The target was the transcriptional activator HlyU from Spiribacter, possibly a single domain of it. Its site comprised a strand (residues 60–63), the loop after it, a helical stretch (81–89) and the chain's tail.

Target sequence: MIIRFLRSMMGRNGGGNPPAVVAETTYQGYTITATPSEDPGGWRVRGQISTTADGSAQSTTFVRADVYGSQEVAAEMTLAKARRLIDEQGSGLFQSPH

Starting nanobody, numbered sequentially along the chain: DVQLVESGGGLVQPGGSLRLSCAYSGSGLRVYYLDWYRQAPGKERELVAGINAVSSSYADSTNYADSVKGRFTISRDSAKNTVYLQMNSLKPEDTAVYYCNADARKRGIWYDYWGQGTQVTVSS

Co-folded model of the target and the binder:
């Protein structure tokens, strides 16, 4: 399990301000991208889980109630929460229940 | 207006039993997984047990922390939107505030929600 912290990529988008990518890793064939958001109480856990398995691009966003005083800690916790969501749901992450 | 409400906590002697309930509700809310966490004084919040809440037709998928395996049982009643934690053979080490946390999906985004907690005290 390899974690890349992508500090140099924050705030580089000139046309708008998409969430900064702070960290990225792969887990069981999924790509996890940590994009914590700044809330009044600190940094909220927020990220995306994506895959291109079987030639089909799929992605979903997750946001957690957890808030941390450090952007880096929030990013680490984002990766950890994403791994758990993958363990729980697997390919069901991308399924709409109705 | 998502709500998770825990109940069933209280004071019990070592070796006793309690049953906690977590009732969940909210417009547009679909709960996919529900966990029980606990937090003892001076300690970090820890996962206790979890249950897949997606379908009443499927065999429920559950997990437990090693410290509670064989003593605690998580279950659900999907008709009542409620998850239970049956706690048997309680020990003083189980003393904590117990919280439910739900993984839910709203407008295509995965969120989690927390209840307010219910106190469990195991003491002679």
């Amino acid at each position: 399990m390899i974690i890349r912290f992508l500090r140099s990529m924050m705030g580089r988008n000139g046309g708008g301000n998409p969430p900064a990518v702070v960290a990225e890793t792969t887990y069981q064939g999924y790509t996890i991208t940590a994009t914590p958001s700044e809330d009044p109480g600190g940094w909220r856990v927020r990220g995306q889980i994506s895959t291109t398995a079987d030639g089909s691009a799929q992605s979903t966003t997750f946001v957690r109630a957890d808030v941390y005083g450090s952007q880096e800690v929030a990013a680490e916790m984002t990766l950890a929460k994403a791994r758990r969501l993958i363990d729980e749901q697997g390919s069901g992450l991308f399924q709409s229940p109705h | 207006d998502v709500q998770l409400v825990e109940s069933g906590g209280g004071l019990v002697q070592p070796g006793g039993s309690l049953r906690l309930s977590c009732a969940y509700s909210g417009s547009g809310l679909r709960v996919y997984y529900l966990d029980w966490y606990r937090q003892a004084p001076g300690k970090e919040r820890e996962l206790v047990a979890g249950i897949n809440a997606v379908s009443s037709s499927y065999a429920d998928s559950t997990n437990y922390a090693d410290s509670v395996k064989g003593r605690f049982t998580i279950s659900r009643d999907s008709a009542k939107n409620t998850v239970y934690l049956q706690m048997n053979s309680l020990k003083p080490e189980d003393t904590a505030v117990y919280y439910c946390n739900a993984d839910a999906r709203k407008r295509g985004i995965w969120y989690d929600y927390w209840g307010q907690g219910t106190q469990v005290t195991v003491s002679s």

All structures and outcomes here were computed, not measured, and real binding may differ.

Initially, the binder's CDR3 lay along the target strand, with Trp110 against the target's Phe62, Leu85 and Leu93. Binder Asp35 and Asp103 formed salt bridges with target Arg84 and Arg64, respectively.

## Mutant 1

The Y33R/Y58R mutant's predicted affinity increased greatly. In CDR1, Tyr33 had merely rested against the target's Glu88, whereas Arg33 added a salt bridge, plausibly outweighing repulsion from nearby target Arg84. Position 58 in CDR2 made no lasting contact before or after, though its share was not isolated. This became the incumbent.

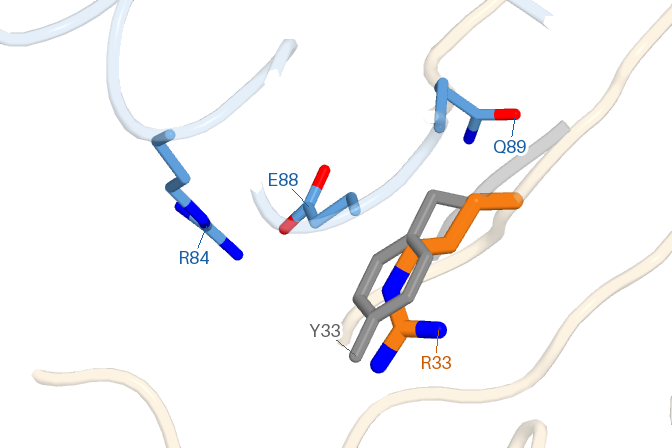
Y33R beside Arg84, Glu88 and Gln89, with the old side chain gray, the new one orange and target residues blue. In every panel, a dashed line is a polar contact in that particular model; a bond that most other predictions lack is treated as absent in the text.

## Mutant 2

In N52D/R105Q, predicted recognition was far poorer. CDR2's Asn52 had lacked stable contacts, and CDR3's Arg105 had only brushed the target's Thr60 and Leu93–Gln95. The mutant could not be placed reliably, and those light contacts did not explain why.

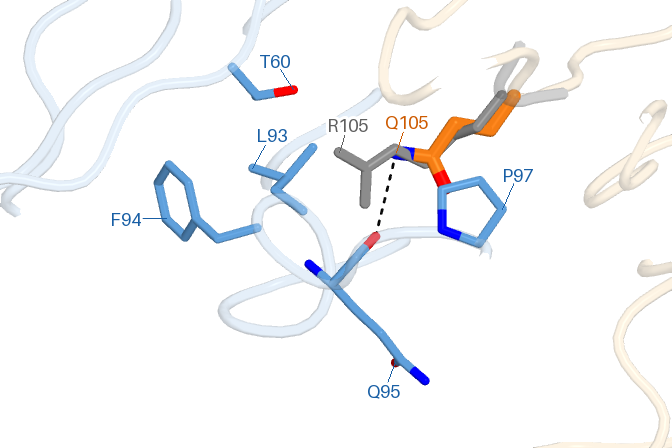
R105Q with target Thr60, Leu93, Phe94, Gln95 and Pro97.

## Mutant 3

With D103N/D112N, the binder was expected to bind far worse, and its placement was uncertain. Both CDR3 aspartates had engaged the target's Arg64, Asp103 through a salt bridge. Neutral amides probably removed needed charge complementarity.

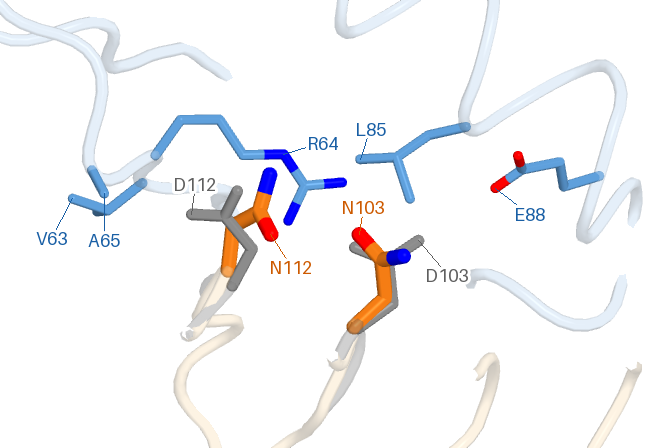
D103N/D112N laid onto the earlier pose, near target Arg64, Ala65 and Glu88.

## Mutant 4

G108R/Y111D brought a steep decline in predicted binding, with no dependable pose. In CDR3, Gly108 had grazed the target's Thr60 and Thr61, while Tyr111 had covered Val63. Added bulk at the glycine or a charge beside the valine could have disturbed the strand pairing.

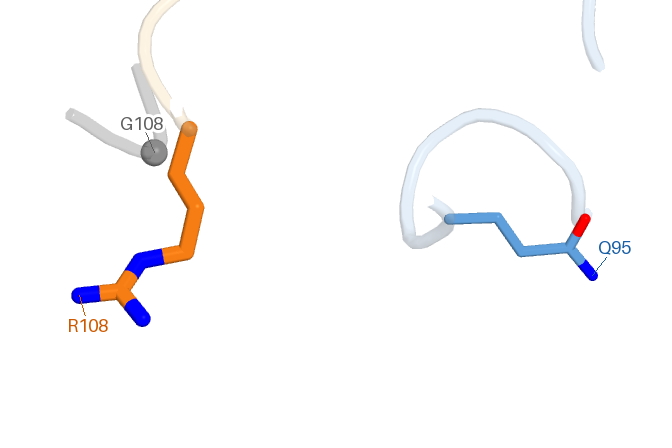
G108R with target Gln95.

## Mutant 5

Y32E/R33L made the binder less sticky in the model. Position 32 skimmed the target's Gln89 either way. Leu33 still touched Glu88 but could not form a salt bridge, a likely cost. Framework Tyr37 also lost its hydrogen bond to target Arg84, and a new bridge from binder Asp103 to Lys81 did not compensate.

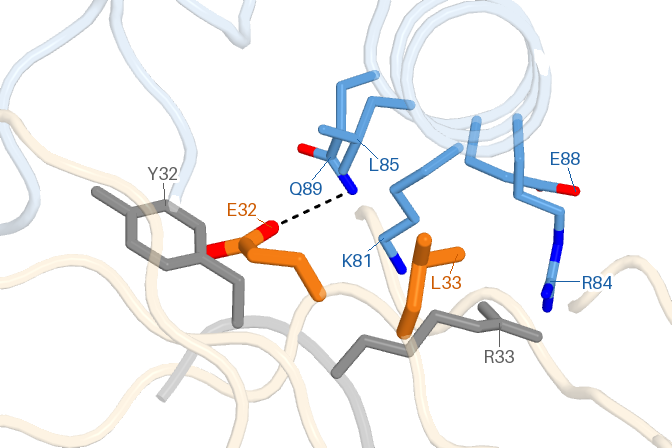
Y32E/R33L near target Arg84, Glu88 and Gln89.

## Mutant 6

The R33D/Y111V mutant's predicted affinity decreased. Asp33 put a negative charge beside the target's Glu88, turning attraction into repulsion, and the smaller Val111 scarcely reached target Val63. Either could have hurt.

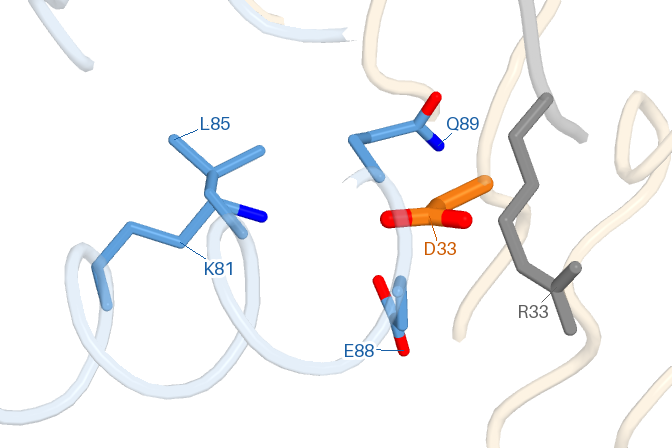
R33D with target Lys81, Leu85, Glu88 and Gln89.

## Mutant 7

In R33T/G108I, modelled recognition was much poorer, and no trustworthy pose emerged. Threonine could not replace arginine's salt bridge to the target's Glu88, and a branched isoleucine may have crowded the turn near target Thr60.

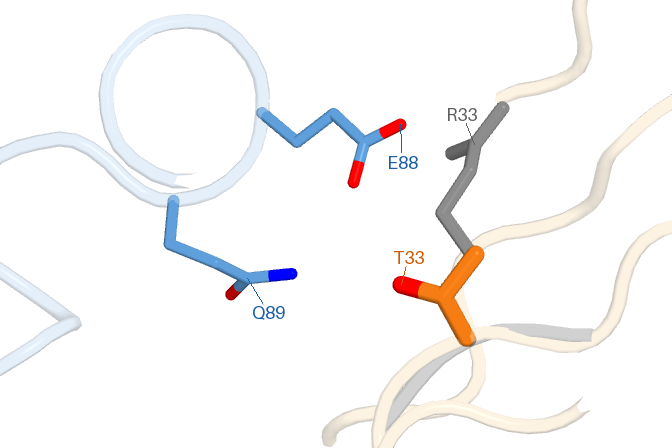
R33T laid onto the earlier pose, beside target Glu88 and Gln89.

## Mutant 8

With R30N/S57D, the binder was predicted to bind better. Neither position had held a stable contact in the incumbent. Now CDR1's Asn30 lay against the target's Pro97, and CDR2's Asp57 brushed Gln89 and Ser91. These peripheral additions may have helped, and both were carried forward.

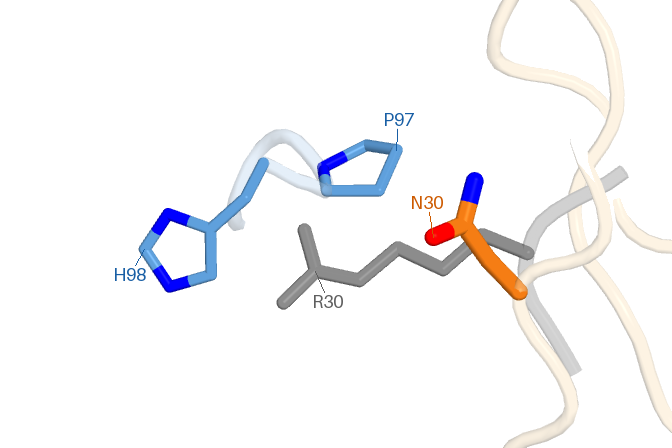
R30N near target Pro97 and His98.

## Mutant 9

S56T/R107G left predicted binding essentially unchanged. In CDR2, Thr56 sat against the target's Gln89, which serine had only grazed, while CDR3's position 107 stayed uninvolved. New hydrogen bonds from binder Asp57 and Arg58 brought no net gain, and the incumbent stood.

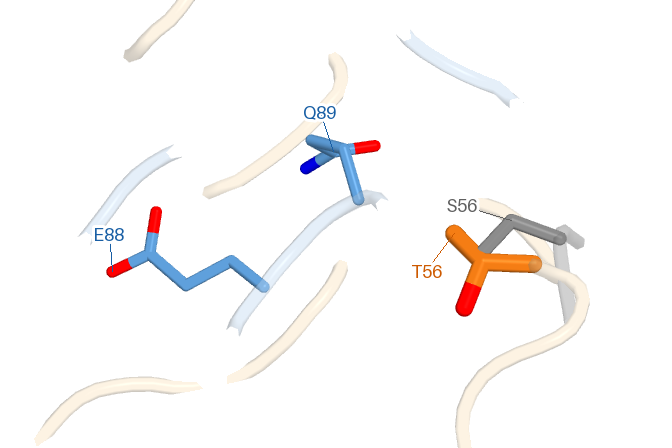
S56T beside target Glu88 and Gln89.

## Mutant 10

R58K/D103N rendered the modelled binder less sticky, and the pose shifted. Arg58 had by now been hydrogen bonding to the backbone of target Ile86, and lysine reached that of Asp87 instead. Asn103 reduced the salt bridge with target Arg64 to a hydrogen bond, again suggesting that charge mattered there.

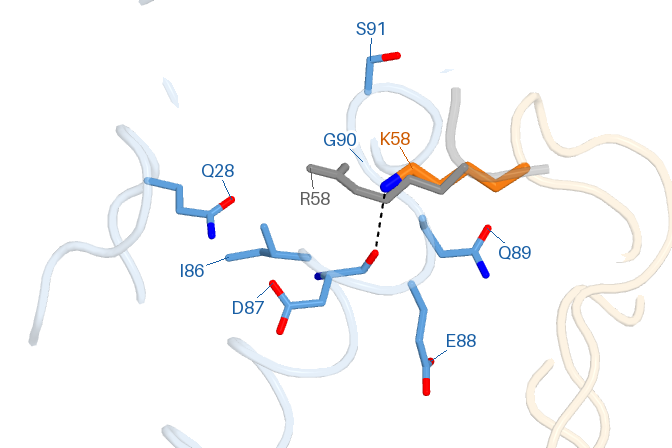
R58K near target Ile86, Asp87, Glu88 and Gln89.

## Mutant 11

The S56K/Y111H mutant's computed affinity fell sharply. Lys56 lost serine's light contact with the target's Glu88 and Gln89, and His111 hardly met Val63. Binder Asn52 and Gly108 also lost hydrogen bonds to the target, suggesting a wider loosening.

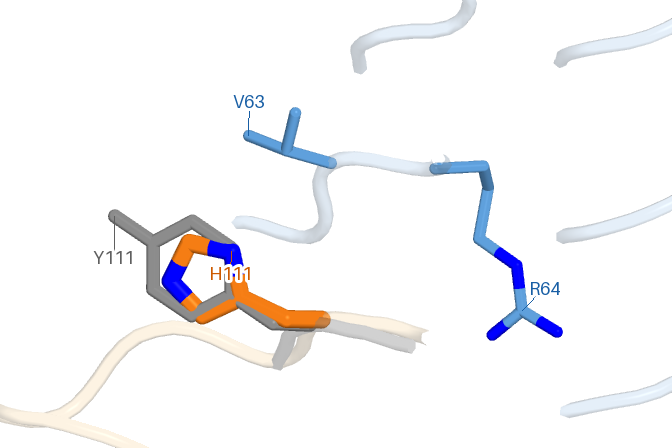
Y111H with target Val63 and Arg64.

## Mutant 12

In R33H/D35R, predicted recognition was far poorer, with no reliable placement. These CDR1 positions had formed salt bridges with the target's Glu88 and Arg84, respectively. Histidine is mostly neutral, and Arg35 would face another arginine, so both pairings were probably lost.

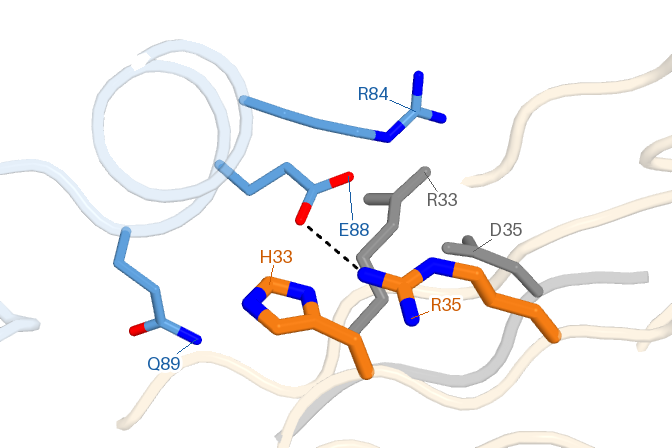
R33H/D35R with target Arg84, Glu88 and Gln89.

## Mutant 13

With R105Y/Y111S, the binder was expected to bind much worse. Arg105 had hydrogen bonded to the backbone of target Leu93 and Gln95, whereas tyrosine leaned on Ser96 and Pro97. Ser111 left target Val63 largely uncovered. Both polar anchoring and nonpolar contact appeared to suffer.

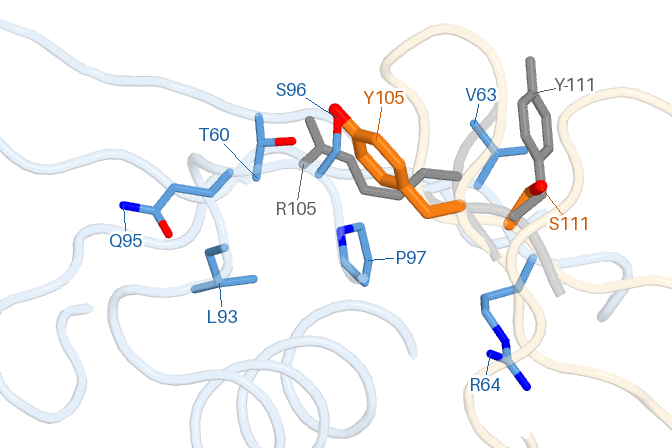
R105Y/Y111S near target Val63, Leu93, Gln95, Ser96 and Pro97.

## Mutant 14

D57S/D112I produced a large decline in predicted binding and an uncertain pose. The first mutation undid a lightly contacting substitution. The second removed a carboxylate that had lain against the target's Arg64, along with its likely hydrogen bond to the Ala65 backbone, a role isoleucine's side chain could not fill.

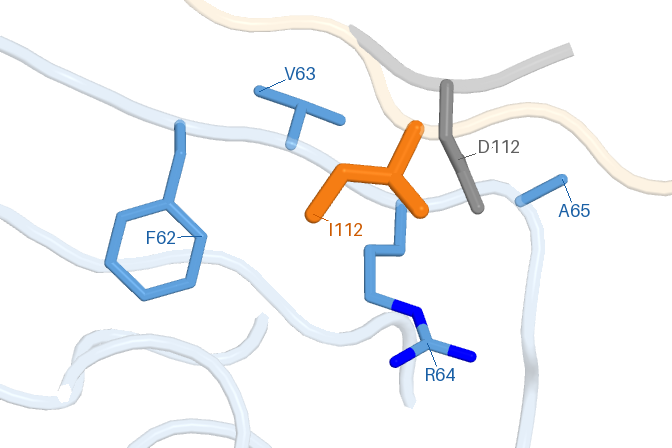
D112I beside target Val63, Arg64 and Ala65.

## Mutant 15

K106R/R107G made the binder stickier in the prediction. Neither CDR3 position held a lasting target contact before or after, but binder Ser56 gained a hydrogen bond to target Gln89. The effect was presumably indirect, perhaps through loop shape. This became the incumbent.

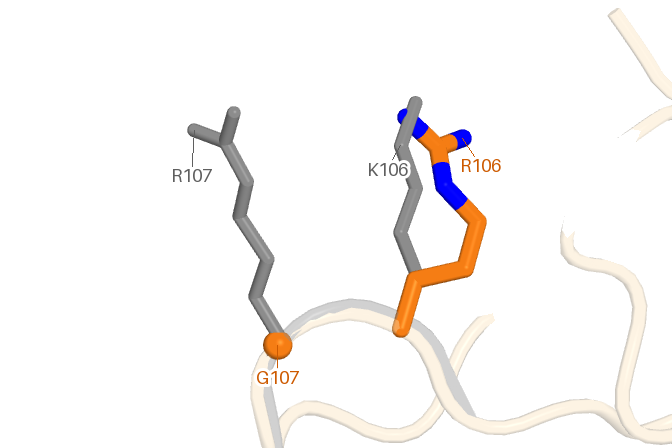
K106R/R107G, with no target residue close enough to draw.

## Mutant 16

The L29Y/S56T mutant's predicted affinity decreased. CDR1's position 29 remained out of contact, while Thr56 traded serine's hydrogen bond with target Gln89 for simple packing. That bond had been absent when S56T was tried earlier, which might explain the different outcome, though L29Y could also have contributed.

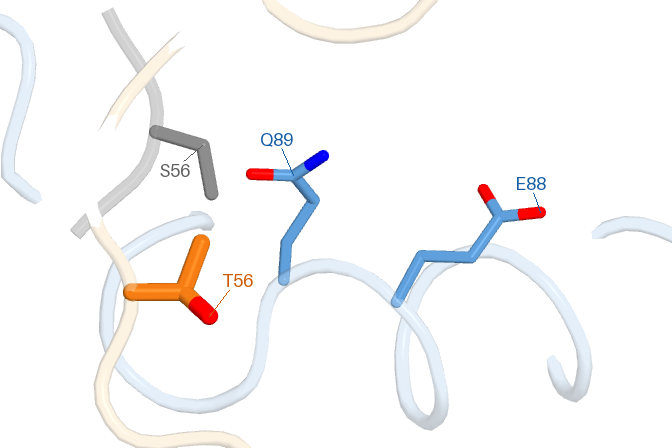
S56T beside target Glu88 and Gln89, with the old binder laid onto the new pose.

## Mutant 17

In N30S/D112E, modelled recognition was far poorer. Ser30 kept the contact with target Pro97. Glu112 retained the charge and the hydrogen bond to target Ala65 but lost aspartate's salt bridge with Arg64, suggesting that length mattered too. Binder Ser56 and Arg58 also lost hydrogen bonds.

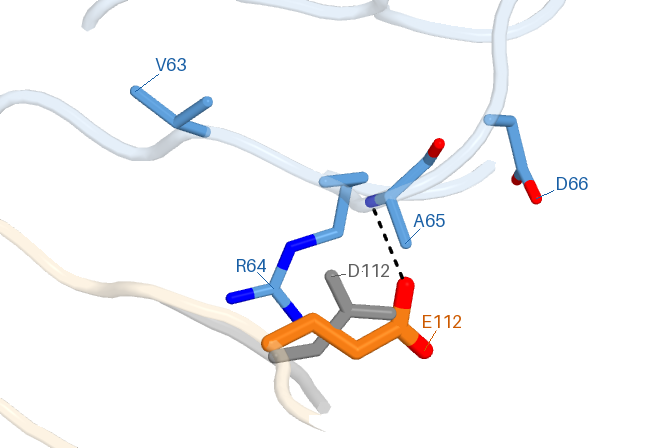
D112E with target Val63, Arg64, Ala65 and Asp66.

## The final design

Mutant 15 was the best overall, carrying R30N/Y33R/S57D/Y58R/K106R/R107G. It was predicted to bind far better than the start, with a confidently modelled interface.

Final sequence: DVQLVESGGGLVQPGGSLRLSCAYSGSGLNVYRLDWYRQAPGKERELVAGINAVSSDRADSTNYADSVKGRFTISRDSAKNTVYLQMNSLKPEDTAVYYCNADARRGGIWYDYWGQGTQVTVSS

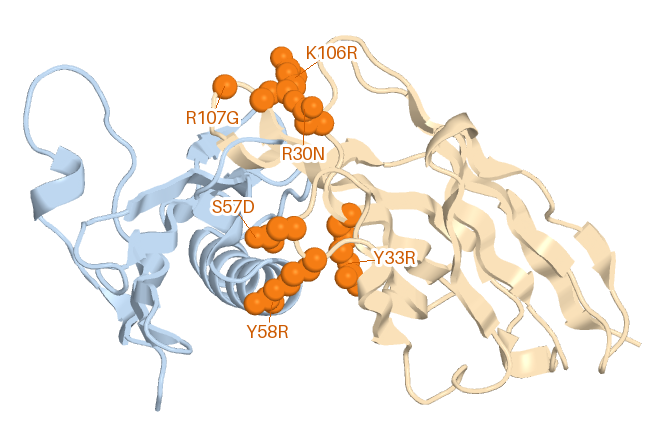
The final complex, with the target pale blue, the binder pale orange and side chains differing from the start as orange spheres.

## What this target wants

Mutations always came in pairs, so individual preferences remained inferences. The predictions favored matched charges: binder Arg33 against target Glu88, Asp35 against Arg84, and Asp103 and Asp112 around Arg64.

They also favored a CDR3 paired with the target strand, with a small Gly108 near Thr60, a large aromatic Tyr111 over Val63, and Arg105 bonding to the backbone of Leu93 and Gln95. Binder Trp110 filled the largely hydrophobic patch around Phe62, Leu85 and Leu93, though it was never varied. In CDR2, polar Asn52, Ser56 and Arg58 supplied hydrogen bonds along the target's Asp87–Gln89.

The predictions disfavored mutants that removed or reversed those charges, lengthened Asp112, enlarged Gly108, shrank Tyr111 or replaced Arg105.